Side-chain replacements in a nanobody against a KARI Rossmann domain

A tryptophan on a helix is the most distinctive residue of the site considered here, which also takes in a neighboring hydrophobic strand. The target is a KARI N-terminal Rossmann domain-containing protein from Bacillales, and the binder is a 125-residue nanobody. All structures and outcomes are computed: each verdict rests on how a predicted interface scores, and none on an experiment.

Target sequence: MYQAEQLHIPDYLHGKTIAILGYSDEGKEYAQLLREHQISVVIGLRPVDDVWAEAEGDGFDVRTLWEAVESASIIQVW

Starting nanobody: QVQLQESGGGLVQPGGSLRLSCAASGLTTSNYVNGWFRQAPGKEREFVAMILPIGGITDYADSVKGRFTISRDNGKNTVYLQMDSLKPEDTAVYYCAAIPLTERGGLYIIEELSWGQGTQVTVSS

Residues are numbered sequentially along each chain, not by an antibody scheme. In the starting model, the target's Trp66 is surrounded by the binder's Val33, Phe37, Phe47, Met50, Ala97, Ile99 and Leu113. CDR3 runs along the target's Ser73 to Gln76, with binder residues 108 and 110 forming main-chain hydrogen bonds to Ile75 and Ser73. Every replacement is made in the nanobody, and each variant is compared with the baseline, the best design up to that point.

Variant 1 carries L107F in CDR3, where the leucine lies against the target's Tyr12, Leu13, Ile74 and Gln76. It is superior by the score and becomes the baseline. Phe107 gives up Tyr12 but keeps the other partners and reaches Pro10 and Tyr30. The larger, flat ring probably fills this mostly nonpolar patch between helices and strand more completely.

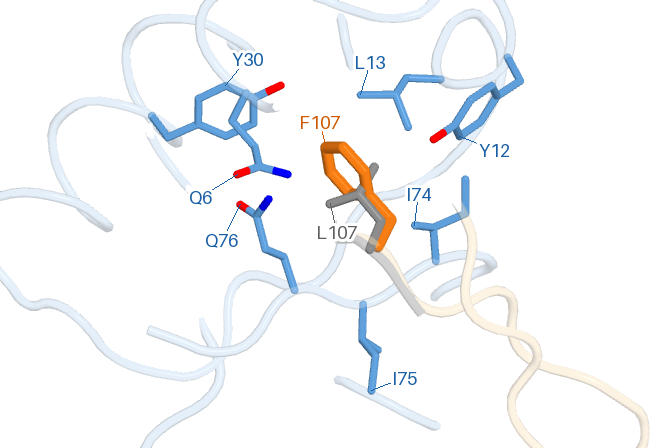
L107F near the target's Tyr12, Leu13, Tyr30, Ile74 and Gln76, with the old side chain gray, the new one orange and target residues blue. In every panel, a dashed line is a polar contact in that particular model; the text goes by what most predictions agree on, which may be fewer bonds.

Variant 2 combines T102I/I110V, both in CDR3. Thr102 has no steady target contact, while Ile110 touches the target's Val69 and the stretch from Ala72 to Ile75. The score rates the pair superior, and both are carried forward. Ile102 also stays off the target. Val110 retains the Ser73 hydrogen bond but releases Ile75 and Val69, and the binder's Ile99 now reaches Val69. A smaller residue at 110 may let the loop settle differently, although neither replacement is tested alone.

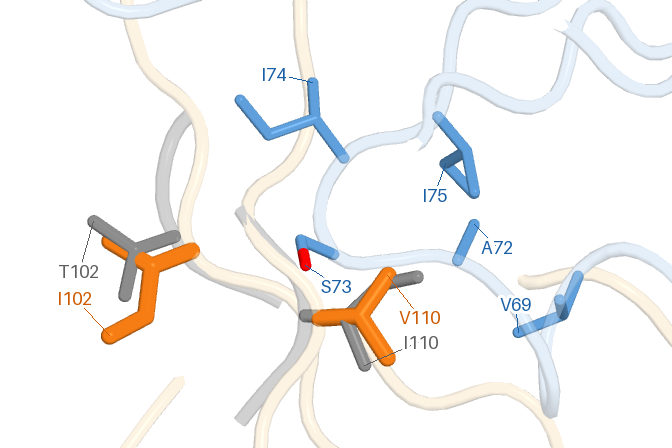
T102I/I110V with the target's Val69, Ala72, Ser73, Ile74 and Ile75.

Variant 3 introduces G106P at a CDR3 glycine that only grazes the target's Gln76. The score is essentially unchanged, and the baseline stays. Pro106 makes the same marginal contact, so the loop appears to accept a rigid residue here.

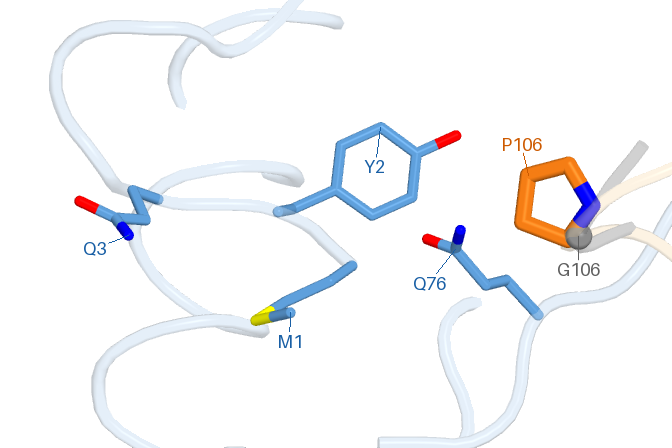
G106P with the target's Met1, Tyr2, Gln3 and Gln76.

Variant 4 is G55N/L113E. Gly55 in CDR2 makes no lasting contact, and Leu113 in CDR3 rests on the target's Trp66. The result is level with the baseline and is not kept. Asn55 brushes the target's Val77, while Glu113 leaves Trp66 and lies against the like-charged Glu70. The binder's Val110 gains Val69, which may offset these apparent drawbacks, or position 113 may simply contribute little.

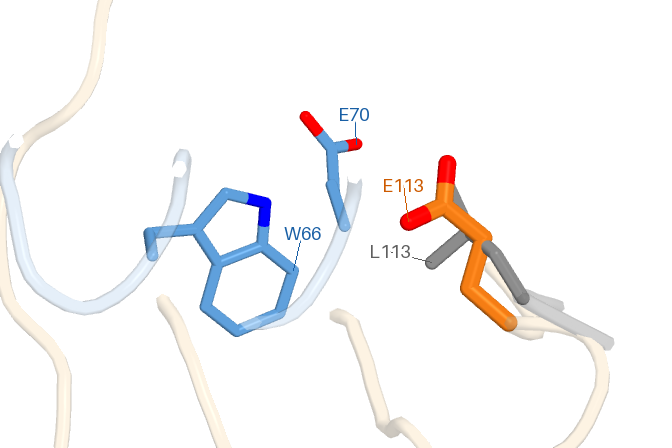
L113E with the target's Trp66 and Glu70.

Variant 5, Y108W/V110F, changes the CDR3 residues that pair with the target strand. Tyr108 lies on Ile75, and Val110 on Ala72, Ser73 and Ile74. By the score it is far inferior. The main-chain hydrogen bonds survive and Trp108 still touches Ile75, but Phe110 trades Ala72 and Ile74 for Val69. The binder's Ile99, Leu101 and Phe107 lose Val69, Ile75 and Pro10, respectively. Added bulk at one or both positions probably lifts the surrounding loop off the target.

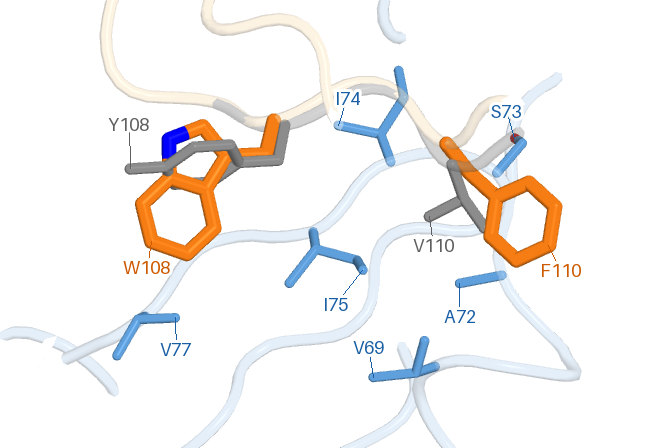
Y108W/V110F with the target's Val69, Ala72 to Ile75, and Val77.

Variant 6 makes the replacement N34D in CDR1, where the asparagine is only in slight contact with the target's Trp66. It scores on a par with the baseline, which is retained. Asp34 is just as peripheral, so its charge probably has little to act on across the interface.

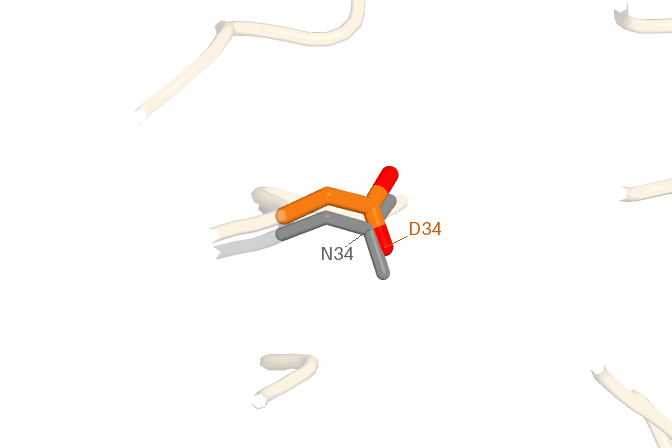
N34D, with no target residue close enough to be drawn.

Variant 7 pairs I99L/G105D in CDR3. Ile99 touches the target's Trp66 and Val69, and Gly105 skims Tyr12. This design is inferior by the score. Asp105 forms a hydrogen bond to Tyr12, but Leu99 loses Val69 and the binder's Val110 loses Ala72. The new polar contact may be worth less than the lost packing, though this variant cannot separate the effects.

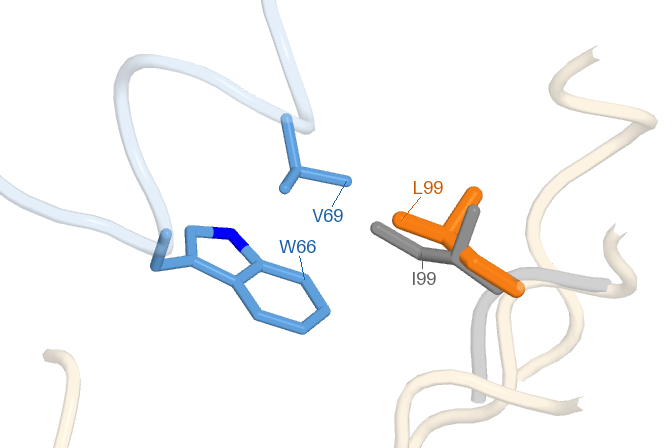
I99L with the target's Trp66 and Val69.

Variant 8 carries V33I/L52F/I57V/L113G. Val33 in CDR1 and Leu113 in CDR3 touch the target's Trp66. In CDR2, Leu52 rests on Leu21, and Ile57 is at the fringe of Arg46 and Leu65. The combination scores as inferior. Ile33 adds Val69 and Phe52 adds Leu65 and Val69, whereas Val57 and Gly113 make no steady contact and Val110 shifts from Ala72 to Val69. Crowding around Val69 and the loss of packing elsewhere are both plausible causes.

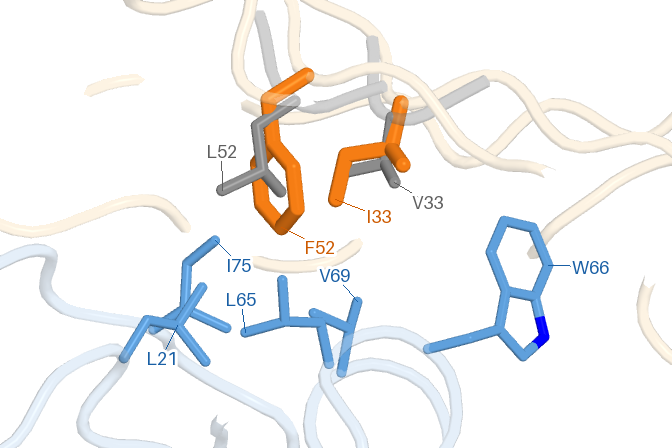
V33I/L52F with the target's Leu21, Leu65, Trp66, Val69 and Ile75.

Variant 9 is P53S/G106I. Pro53 in CDR2 has no stable partner on the target, and Gly106 lightly touches Gln76. The score shows no real difference, and neither replacement is adopted. Ser53 and Ile106 remain peripheral, but their neighbors adjust: Val33 and Val110 gain the target's Val69, Leu52 moves from Leu21 to Val77, and Arg104 loses its hydrogen bond to Tyr12. These gains and losses may roughly cancel.

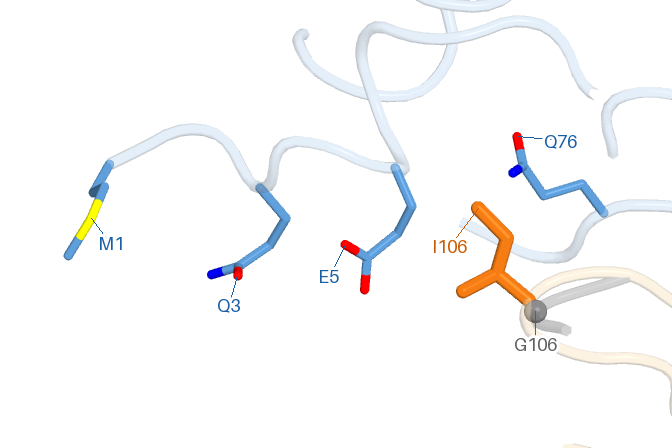
G106I with the target's Met1, Gln3, Glu5 and Gln76.

Variant 10 introduces R104M in CDR3, where the arginine lies against the target's Tyr12 and makes a backbone hydrogen bond with it. The outcome is equivalent to the baseline, which stands. Met104 preserves both interactions, suggesting that the backbone and a long aliphatic chain suffice and the positive charge is dispensable.

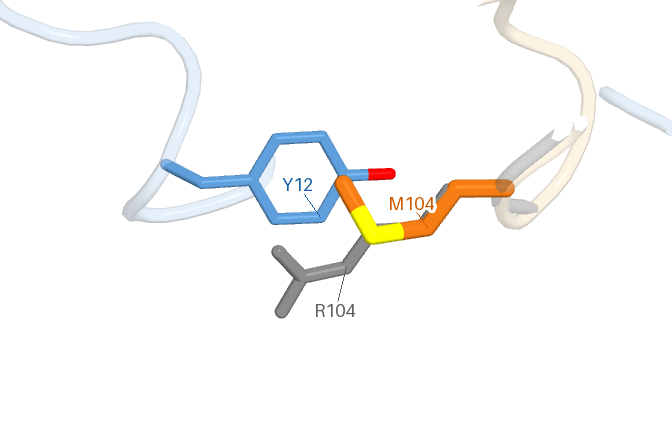
R104M with the target's Tyr12.

Variant 11 combines G35A/L101F/G106Q/F107I. Gly35 in CDR1 and Gly106 only graze the target's Trp66 and Gln76, Leu101 in CDR3 touches Ile75, and Phe107 spans Pro10, Leu13, Tyr30, Ile74 and Gln76. The score marks it as far inferior. Ala35 and, elsewhere, Val110 gain packing on Trp66 and Ile75, respectively, while Phe101 and Gln106 keep their predecessors' partners. Ile107 picks up Tyr12 but loses Pro10, Leu13 and Tyr30, and Arg104 comes away from Tyr12. Removal of the ring at 107 is a likely contributor, in line with variant 1, but is not isolated here.

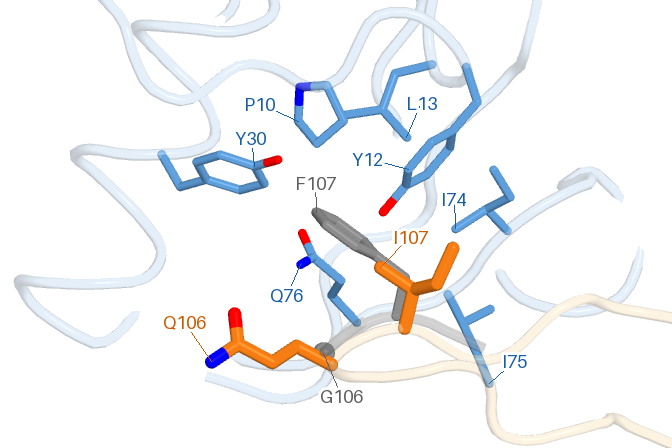
G106Q/F107I with the target's Pro10, Tyr12, Leu13, Tyr30, Ile74 and Gln76.

Variant 12, L52H/I57Y, alters CDR2, where Leu52 touches the target's Leu21 and Ile57 brushes Arg46 and Leu65. It proves far inferior by the score. His52 still contacts Leu21, and Tyr57 lies on Val77. Partly polar rings may fit this nonpolar surface poorly, but the contacts do not explain so large a drop.

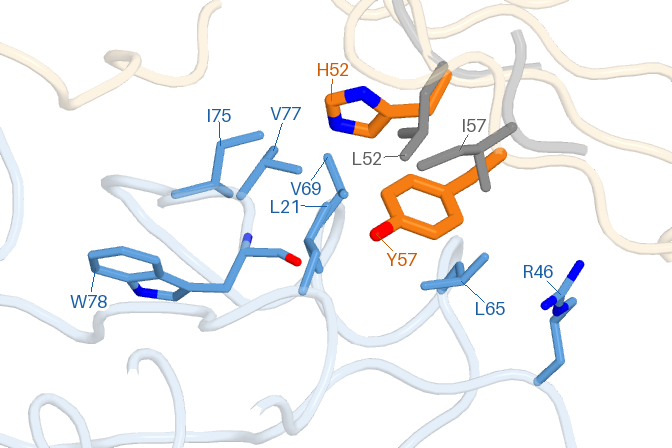
L52H/I57Y with the target's Leu21, Arg46, Leu65 and Val77.

Variant 13 makes I99L alone, at the isoleucine that bridges the target's Trp66 and Val69. It is inferior to the baseline by the score. Leu99 keeps both partners this time, yet Val110 again loses Ala72. Since the two side chains are isomers, shape is the likely cause: branching close to the backbone may help seat CDR3. This replacement could also account for the decline in variant 7.

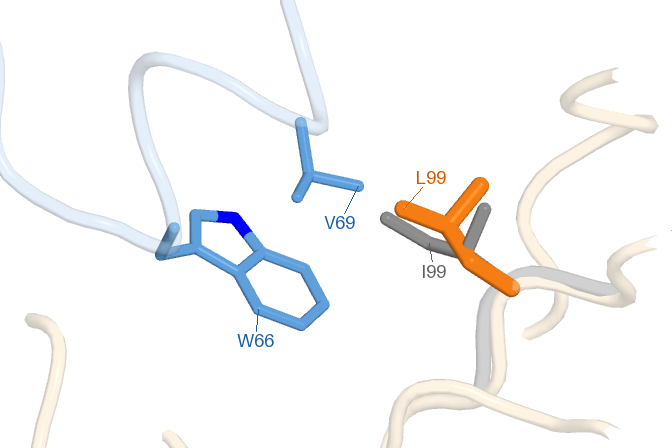
I99L with the target's Trp66 and Val69.

Variant 14 is L52K/R104K/F107L/V110F. The outgoing Leu52 touches the target's Leu21, Arg104 touches Tyr12, Phe107 fills the patch by Leu13 and Tyr30, and Val110 lies along Ala72 to Ile74. The design is far inferior by the score. No reliable binding pose is predicted, so its contacts cannot be read. It reverses the gain of variant 1, shares Phe110 with variant 5 and puts a charge at a hydrophobic contact, and any of these may contribute.

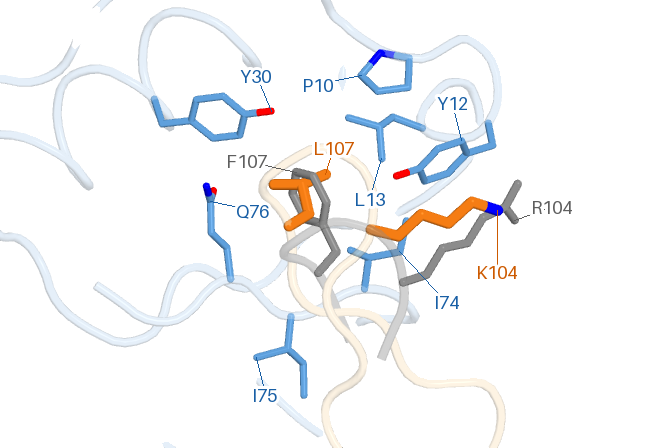
R104K/F107L with the target's Tyr12, Leu13, Tyr30, Ile74 and Gln76.

Variant 15 combines N34D/P53S/G55N/G106P. Asn34 and Gly106 are at the margins of the target's Trp66 and Gln76, and Pro53 and Gly55 have no steady contact. Together they are superior by the score, and all four enter the baseline. The new residues touch the target lightly at most, but Val33 gains Val69, Ile57 packs against Arg46, and Leu52 moves from Leu21 to Val77. Each replacement appeared earlier in a neutral variant, so small effects on loop shape may be adding up.

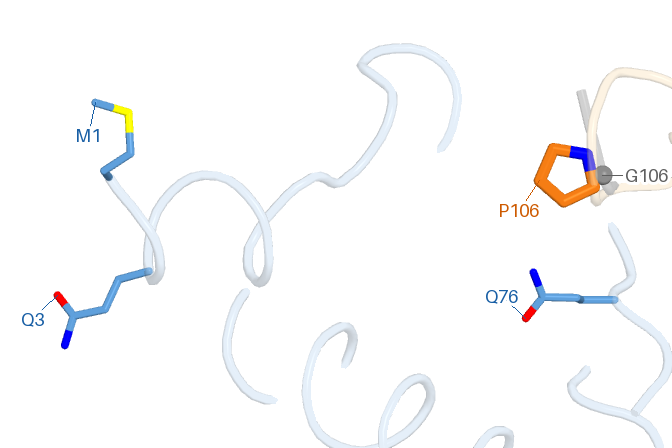
G106P with the target's Met1, Gln3 and Gln76.

Variant 16 carries G35R/P106S, at residues that only skim the target's Trp66 and Gln76, respectively. The score places it as inferior to the new baseline. Ser106 forms a hydrogen bond to Gln76, and Arg35 makes only slight contact with Trp66 and Glu70. The binder's Phe37 loses Trp66, and Phe107 loses Tyr12. The long arginine may disturb the pocket around the tryptophan, and removing the proline may loosen CDR3.

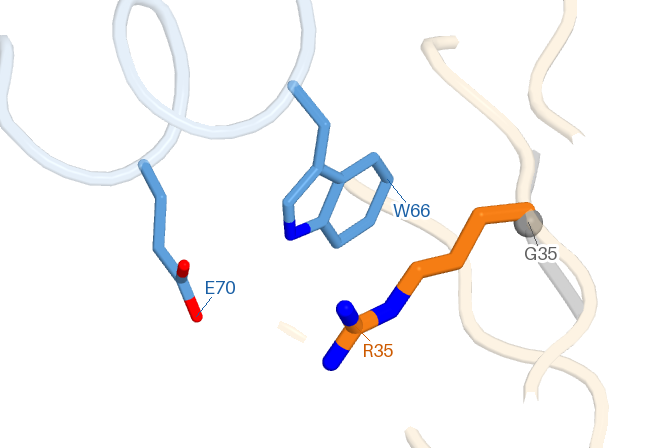
G35R with the target's Trp66 and Glu70.

Variant 17 is A97L/P106Y. Ala97, at the base of CDR3, sits against the target's Trp66, and Pro106 grazes Gln76. The pair is inferior by the score. Leu97 still touches Trp66, Tyr106 makes a backbone hydrogen bond with Gln76, and Asp59 and Phe107 gain Leu65 and Ile18, respectively. However, Val33 loses Trp66 and Val69, and Ile99 loses Val69. The larger residue at 97 may push this helix away from its other partners.

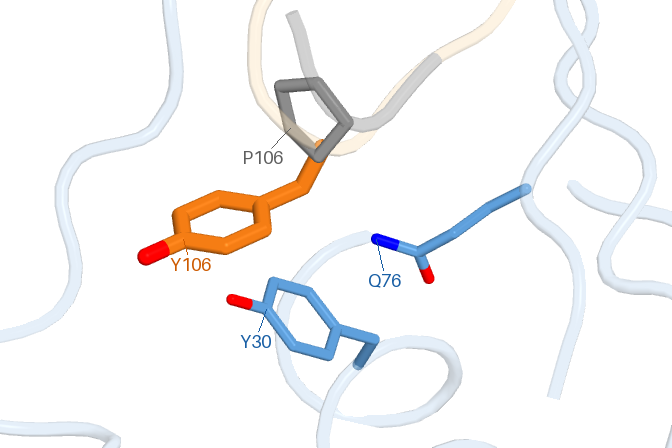
P106Y with the target's Tyr30 and Gln76.

Variant 18 combines V33A/L52Q/I54V/P106I. Val33 touches the target's Trp66 and Val69, Leu52 and Ile54 in CDR2 both lie on Val77, and Pro106 borders Gln76. By the score the result is far inferior. The model finds no dependable pose for it. Shrinking two hydrophobic side chains and making a third polar probably removes too much packing, although no single replacement can be blamed.

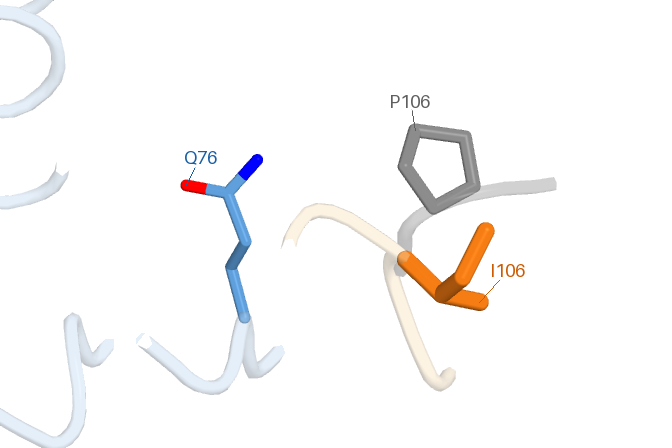
P106I with the target's Gln76.

The best design overall is variant 15, which carries N34D/P53S/G55N/T102I/G106P/L107F/I110V relative to the starting nanobody. It is far superior to the start by the score, and its interface is predicted with confidence.

Final nanobody: QVQLQESGGGLVQPGGSLRLSCAASGLTTSNYVDGWFRQAPGKEREFVAMILSINGITDYADSVKGRFTISRDNGKNTVYLQMDSLKPEDTAVYYCAAIPLIERGPFYIVEELSWGQGTQVTVSS

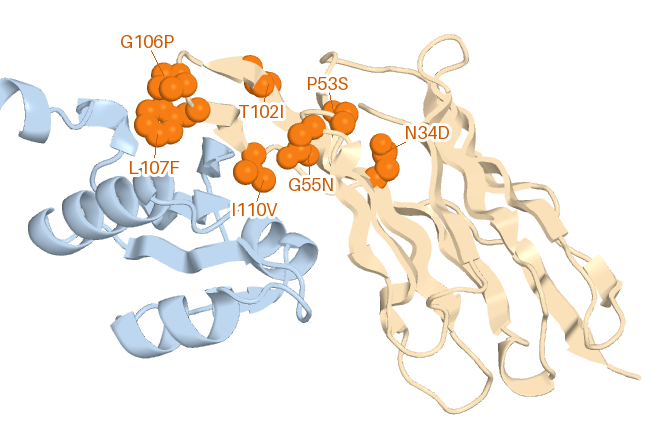
The final complex, with the target pale blue, the binder pale orange and the side chains that differ from the start as orange spheres.

For this target, the predictions favor a close-fitting hydrophobic pocket around Trp66, formed by the binder's Val33, Phe37, Phe47, Met50, Ala97, Ile99 and Leu113. Isoleucine is preferred to leucine at 99, whereas 113 appears more forgiving. They also favor a CDR3 that pairs with the target's Ile75 and Ser73 through the main chain of Tyr108 and a compact Val110, with Leu101 and Ile109 packed alongside. The clearest single gain is the aromatic ring at 107, in the patch lined by the target's Pro10, Leu13, Tyr30 and Ile74. Position 104 works with either arginine or methionine against Tyr12, and aliphatic residues at 52, 54 and 57 cover the target's Val77, Leu65 and Arg46.

On the evidence of combined replacements, the predictions argue against bulky residues at 35, 97 and 110, and against polar, charged or aromatic ones at 52. Added hydrogen bonds to Tyr12 or Gln76 do not rescue designs that lose packing elsewhere. Peripheral loop positions such as 34, 53, 55 and 106 accept some change and may help in combination, provided the hydrophobic contacts stay seated.